# Editing a nanobody against an HTH cro/C1-type domain-containing protein

The target is an HTH cro/C1-type domain-containing protein from Bacillota: MRETIFDEHAMRLLLASKGLTIEAWAKALNISKVTLYRKMSGESDFWRDEIQKTCEFVEEKSLNYIFFASRVT

The starting nanobody, numbered sequentially along its chain, is: EVQLVESGGGLVQPGGSLRLSCTASGMTSDKYVRGWYRQAPGNQRELAATIIDSGLINYADSVKGRFTISRDKNTVYLQMNSLKPEDTAVYYCHLFTIDRYGDEYNYWGQGTQVTVSS

Folding the sequences together gives this model.
Amino acid sequence: MRETIFDEHAMRLLLASKGLTIEAWAKALNISKVTLYRKMSGESDFWRDEIQKTCEFVEEKSLNYIFFASRVT
Amino acid sequence: EVQLVESGGGLVQPGGSLRLSCTASGMTSDKYVRGWYRQAPGNQRELAATIIDSGLINYADSVKGRFTISRDKNTVYLQMNSLKPEDTAVYYCHLFTIDRYGDEYNYWGQGTQVTVSS
């Protein structure tokens, strides 16, 4: 079974397509920009609540393809 | 390098239609966000419509139901129906991508004027 990862590339394209910024996203999650970058890089994990708030922020019902992407090597 | 060629602007009466086109050359195999921004005099440039290469589409609330974005290969289109005077702006074609190293690339057209006036 392959590990899942956060697809930072897809997330940044999604934000751009919505005209949204990392700063606004961090604010929506009620975390610092530094904390958000650590989560995006995989240094720390996203909480379940943070994933739900992200879906609300970008107005999408599911972002599983981003938050639980398959690793391809 | 990416080059953008825009067309389709002009003067129309309220309720009229225009179709904008933007053809890109020099695109890589990366996924792109393609779209249209607009800027009215005295205002900031704002997003009107975008489409990701995967097919996800986004519209600004002010244009939903009236504008339709689509693409065919290297060309992105904006069909603008039921045009209103407040749609008067310079419309800019925009391409965005992020390479495998995380570097962002933004490409802008020179803009095409859309004027909706009685």

All structures and binding effects here are computed predictions, untested by experiment.

1. If we introduce L56->K, F96->W, I98->T and G102->Q into the binder, does binding go down? Yes, it is predicted to drop sharply. In the starting design, our baseline, CDR3 residues F96 and I98 cover target H9, R12, L13 and A16, while the G102 backbone hydrogen-bonds to R12. The mutant cannot be placed reliably on the target, and no single edit can be blamed.

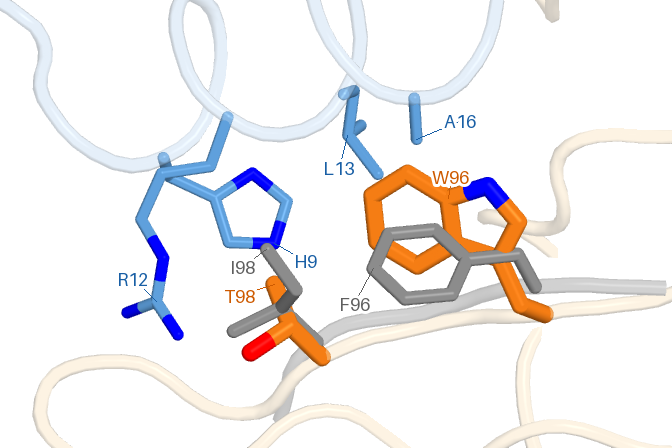
F96->W and I98->T on the baseline pose, with old side chains gray, new ones orange and target H9, R12, L13 and A16 blue. In every panel, a dashed line is a polar contact in that particular model; some don't hold up in repeat predictions, and the text doesn't count them.

2. What's the verdict on I98->E alone? Unfavourable, with much weaker predicted binding. I98 lies against target H9, R12 and L13 and makes a backbone hydrogen bond to H9, whereas the mutant has no dependable pose. A charge is probably costly in this partly nonpolar patch, even with R12 nearby.

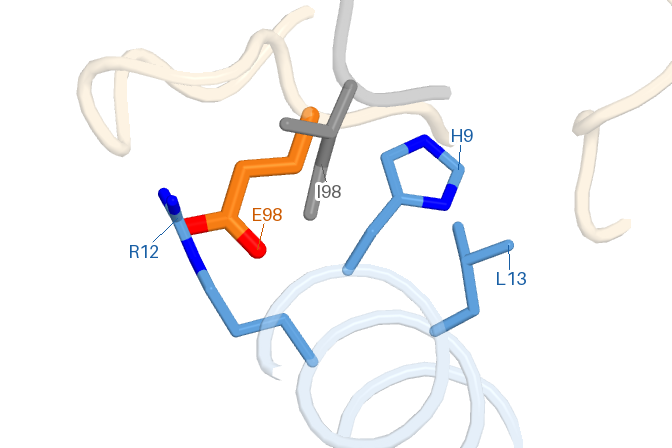
I98->E on the baseline pose, beside target H9, R12 and L13.

3. What is the impact of L56->F on binding strength? Predicted strength is essentially unaffected. In CDR2, L56 only grazes target L14 and E60. The larger ring rests against both and against target K18, and binder I52 gains contact with target L13. The extra contacts bring no evident benefit, so L56 stays.

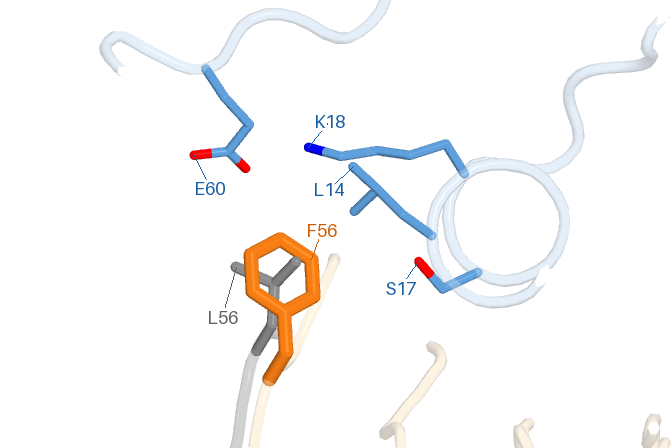
L56->F beside target L14, S17, K18 and E60.

4. Would a mutant with I52->V, L56->F, N58->P and F96->E outcompete the baseline? No, it is predicted to lose heavily, and no convincing complex emerges. L56->F is tolerated alone, so suspicion falls on the others. Proline cannot supply N58's hydrogen bond to the target S17 backbone, and E96 would put a charge against nonpolar target L13 and A16.

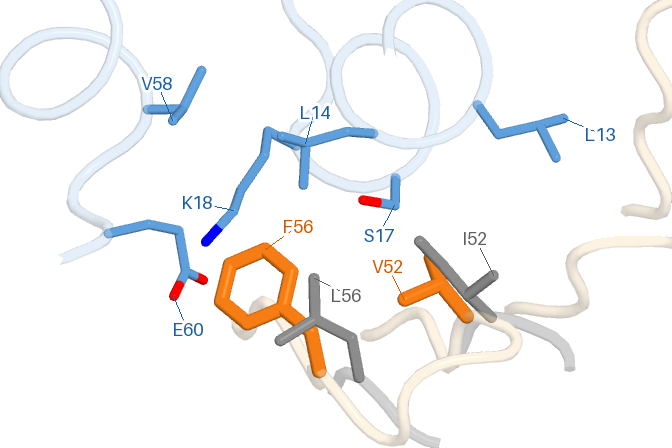
I52->V and L56->F on the baseline pose, near target L13, L14, S17 and K18.

5. Does N58->Y represent an improvement in binding? No, it is a predicted regression. Tyrosine keeps this CDR2 position's contact with target K18 but loses the hydrogen bond to the target S17 backbone, and binder I52 loses its contact with S17. The small amide seems to fit the end of this helix better than a ring does.

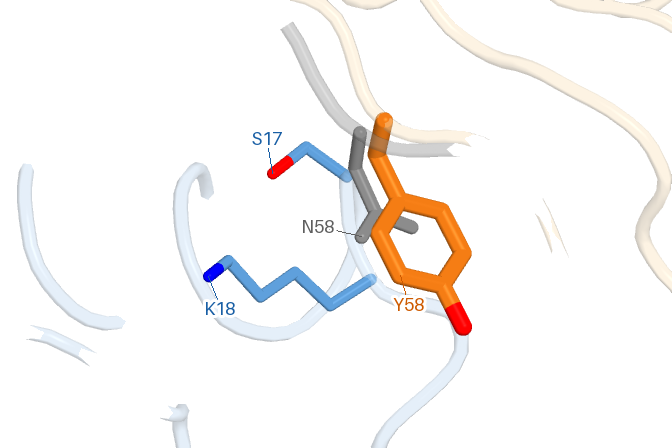
N58->Y beside target S17 and K18.

6. Do N58->H, F96->Y, I98->V and E104->R together favour or disfavour binding? They are predicted to disfavour it strongly, leaving the binding mode uncertain. Binder E104 forms a salt bridge with target R12, which arginine could turn into repulsion. The other edits also alter contact residues, so the cause is unresolved.

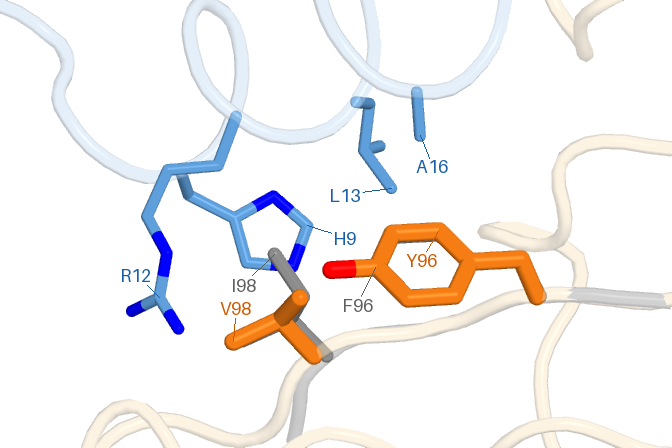
I98->V and F96->Y on the baseline pose, beside target H9, R12, L13 and A16.

7. If we introduce K31->Y, F96->Y and E104->S, does binding go down? No, it is predicted to go up, and this mutant becomes the baseline. In CDR1, K31 merely brushes target L13, whereas Y31 lies against H9 and L13. Y96 still covers target L13 and A16, and binder I52 now reaches L13 too. Lost are the salt bridge to target R12, N58's contact with target K18 and I98's backbone bond to target H9. Fuller burial of L13 may outweigh these losses, though no edit is isolated.

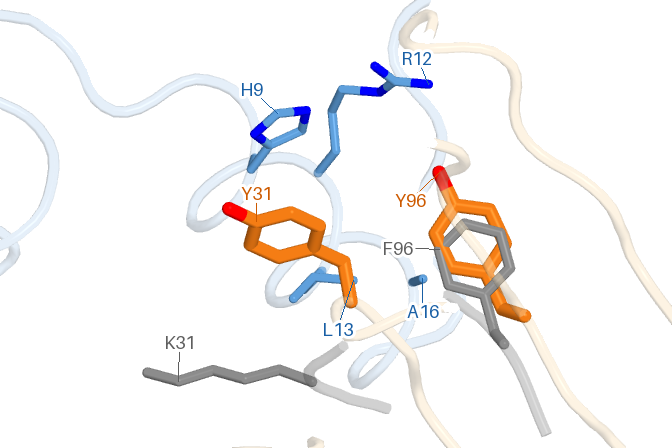
F96->Y and K31->Y beside target H9, R12, L13 and A16.

8. What's the verdict on L56->I, N58->L and S104->R? Unfavourable, with far weaker predicted binding and no trustworthy pose. L58 cannot make asparagine's hydrogen bond to the target S17 backbone, and R104 would bring a positive charge near target R12. Either could contribute.

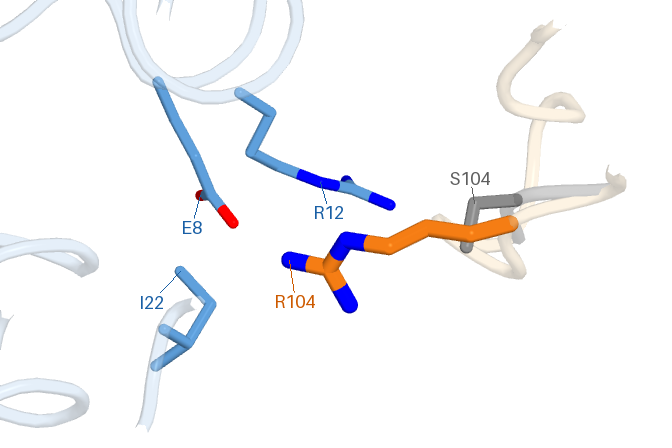
S104->R on the baseline pose, near target E8, R12 and I22.

9. What is the impact of Y105->N on binding strength? Predicted strength increases, and the edit joins the baseline. Neither residue at this CDR3 position keeps steady contact with the target, but neighbouring S104 gains a hydrogen bond to target R12. The effect is probably indirect, through the way the loop sits.

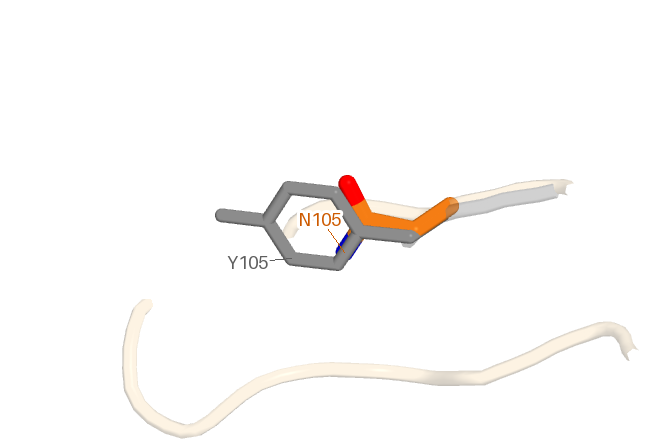
Y105->N, with no target residue close enough to draw.

10. Would N58->Y, made in this new background, outcompete the baseline? No, it is expected to lose by a wide margin. This time the mutant has no clear placement on the target. As in mutant 5, giving up asparagine's hydrogen bond to the target S17 backbone is a likely cost.

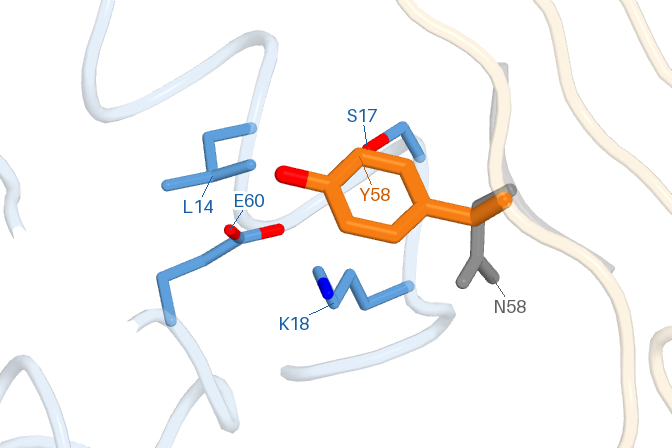
N58->Y on the baseline pose, beside target L14, S17, K18 and E60.

11. Do R34->M, D53->S, T97->Y and D103->G represent an improvement in binding? Yes, a predicted improvement, and all four enter the baseline. Before and after, binder positions 34 and 97 make no lasting target contact, while 53 skims target L13 and 103 skims target R12. The contacts do not explain the gain.

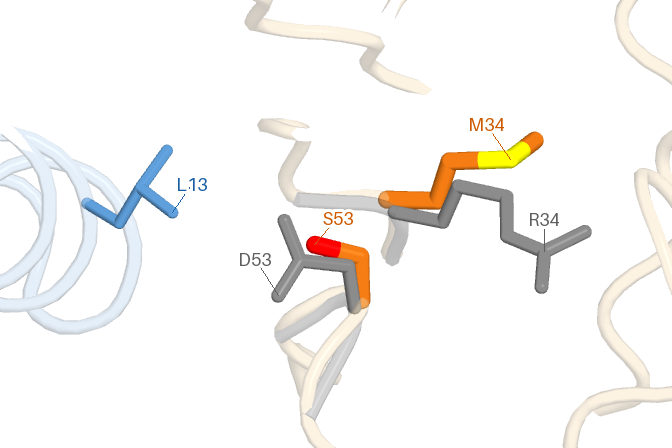
D53->S and R34->M, with target L13.

12. Does Y31->K favour or disfavour binding? It is predicted to do neither, so Y31 stays. Lysine now lies against target H9 and L13 as tyrosine does, and adds a hydrogen bond to H9. Its long carbon chain can apparently stand in for the ring, which cautions against crediting Y31 alone for mutant 7.

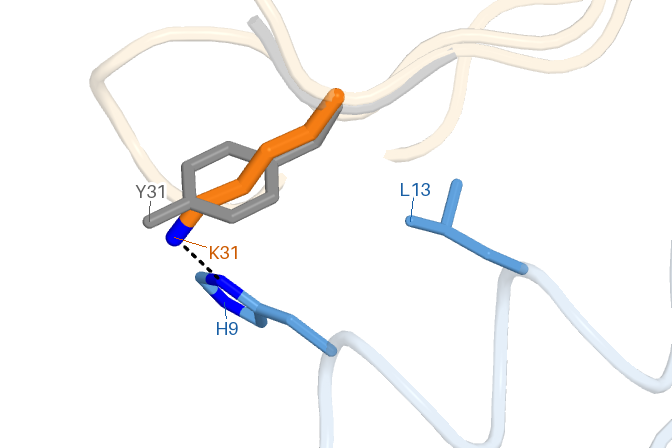
Y31->K beside target H9 and L13.

13. If we introduce Y31->G instead, does binding go down? Yes, it is predicted to drop. Glycine hardly reaches target H9 and L13, which tyrosine covers. Together with the lysine result, this suggests that the position needs a side chain with reach, aromatic or not.

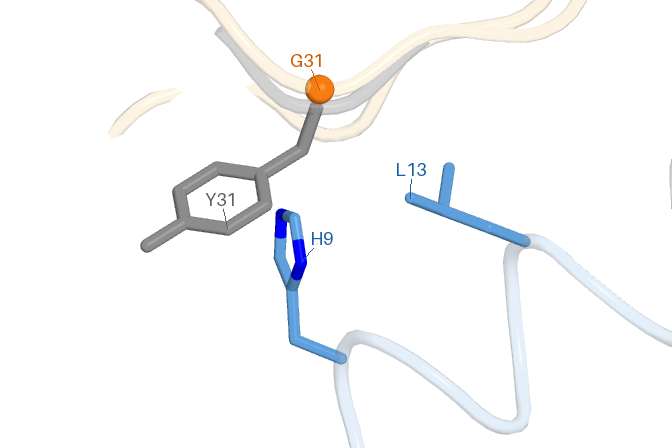
Y31->G beside target H9 and L13.

14. What's the verdict on D30->Y, Y31->S, I57->T and Y96->F? Unfavourable: predicted binding is much weaker, with no well-defined complex. Binder D30 and I57 have no regular target contact to lose. Serine may be too short to cover target H9 and L13, but the other edits could share the blame.

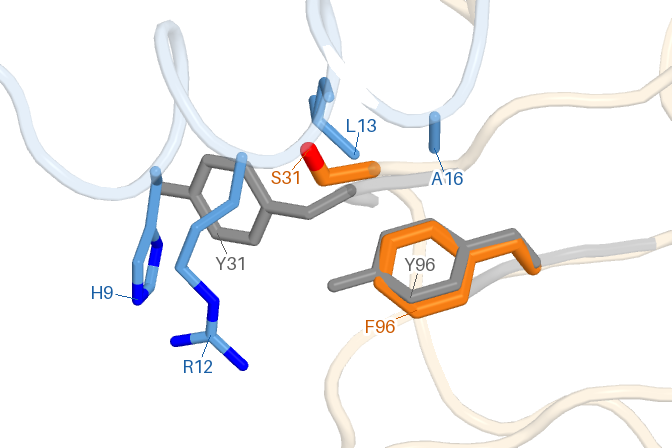
Y96->F and Y31->S on the baseline pose, beside target H9, R12, L13 and A16.

15. What is the impact of T50->N, Y96->V and G103->T on binding strength? Predicted strength decreases greatly, and the new contacts cannot be read reliably. In CDR2, T50 sits against target S17 and hydrogen-bonds to its backbone, a fit asparagine may not reproduce. Valine would also offer target L13 and A16 less surface than Y96 does. These effects cannot be separated here.

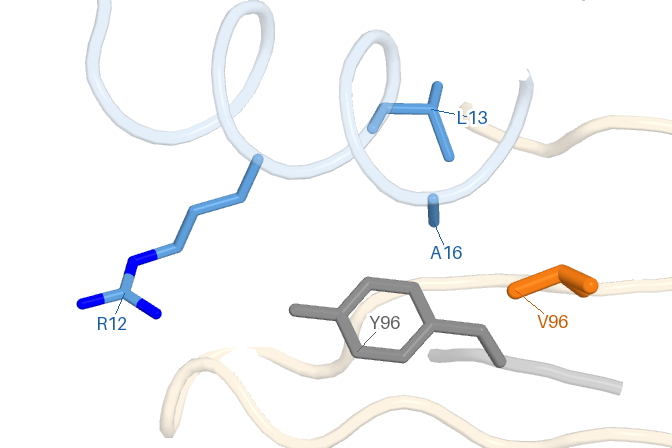
Y96->V beside target R12, L13 and A16.

16. Would the G102->V mutant outcompete the baseline? No, it is predicted to fall far behind. The G102 backbone hydrogen-bonds to target R12, whereas V102 has no persistent target contact. Binder S104 also loses its bond to R12, and a new contact between Y96 and R12 does not compensate. Glycine probably permits a loop shape that branched valine resists.

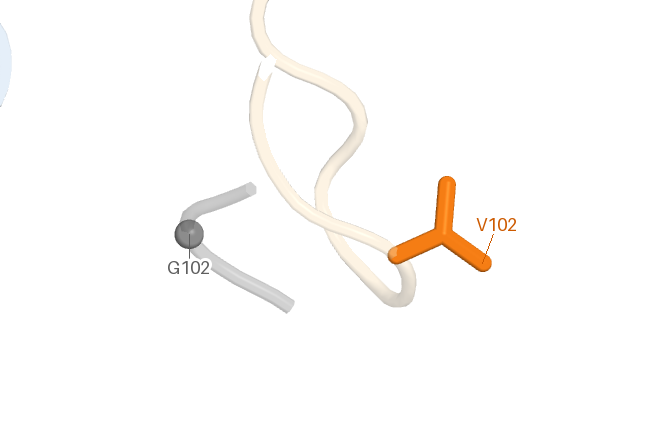
G102->V, with the old binder laid onto the new pose and no target residue close enough to draw.

17. Does T50->K represent an improvement in binding? No, it is a large predicted regression, without a credible bound arrangement. Compact threonine both touches target S17 and bonds to its backbone. A long, charged lysine probably cannot fit the same space.

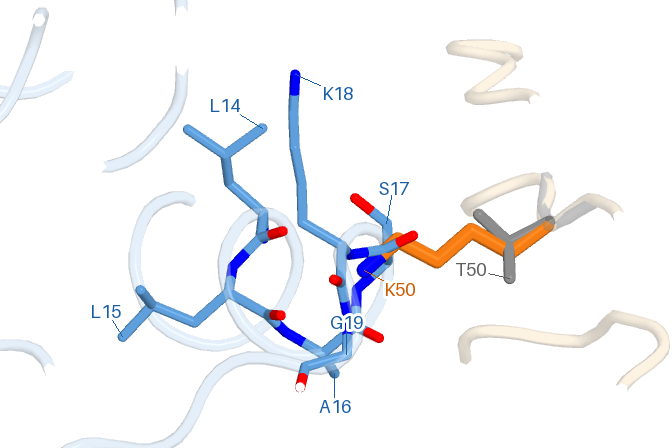
T50->K on the baseline pose, beside target residues L14 through G19.

18. Do Y31->F, Y96->F and G102->R favour or disfavour binding? They are predicted to disfavour it strongly, and the pose becomes uncertain. Both phenylalanines keep rings that could cover target L13, while arginine replaces the glycine that bonds to target R12. Mutant 16 makes G102->R the leading suspect, though the lost hydroxyls may also matter.

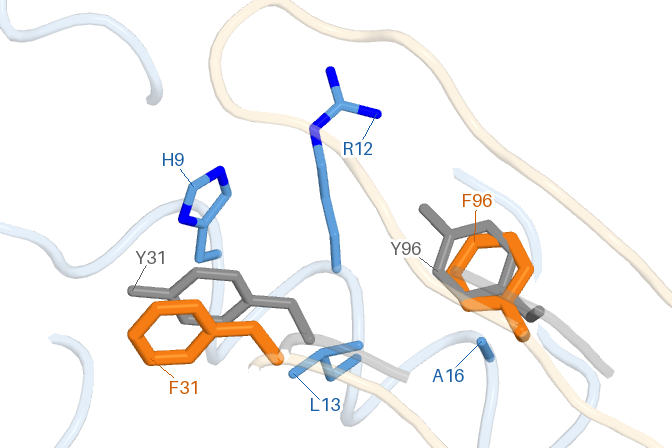
Y96->F and Y31->F beside target H9, R12, L13 and A16.

The best design overall is mutant 11, which carries K31->Y, R34->M, D53->S, F96->Y, T97->Y, D103->G, E104->S and Y105->N. Its interface is modelled with confidence, and it is predicted to bind far better than the starting design.

Its sequence is: EVQLVESGGGLVQPGGSLRLSCTASGMTSDYYVMGWYRQAPGNQRELAATIISSGLINYADSVKGRFTISRDKNTVYLQMNSLKPEDTAVYYCHLYYIDRYGGSNNYWGQGTQVTVSS

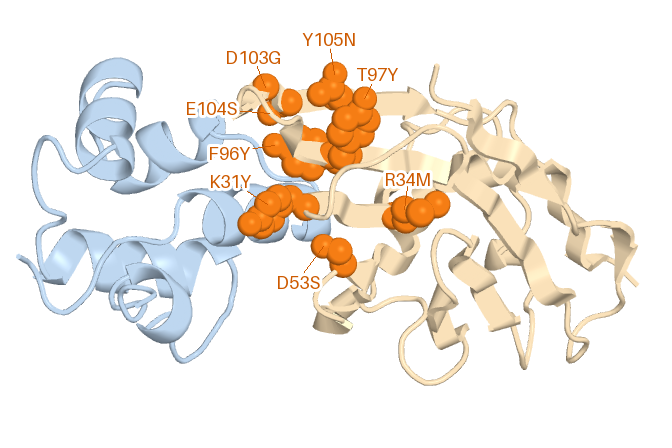
The whole final complex, with the target pale blue, the binder pale orange and side chains that differ from the start as orange spheres.

Against this target, the predictions favour a binder that covers the helix face around L13 and forms hydrogen bonds on either side, at R12 and S17. Binder Y31, V33, I52, Y96 and I98 supply the cover, with framework L47 against target K18. Position 31 does well with a long side chain, either tyrosine or lysine. Every baseline has an aromatic ring at 96 and nonpolar isoleucine at 98.

For the hydrogen bonds, the predictions favour small polar T50 and N58 at the target S17 backbone, and G102 with S104 at target R12. Binder N105 appears to help from outside the interface. They argue against glutamate at 98, lysine at 50, tyrosine at 58, glycine at 31 and replacing G102. Arginine at 104 also looks risky, although it appears only alongside other edits.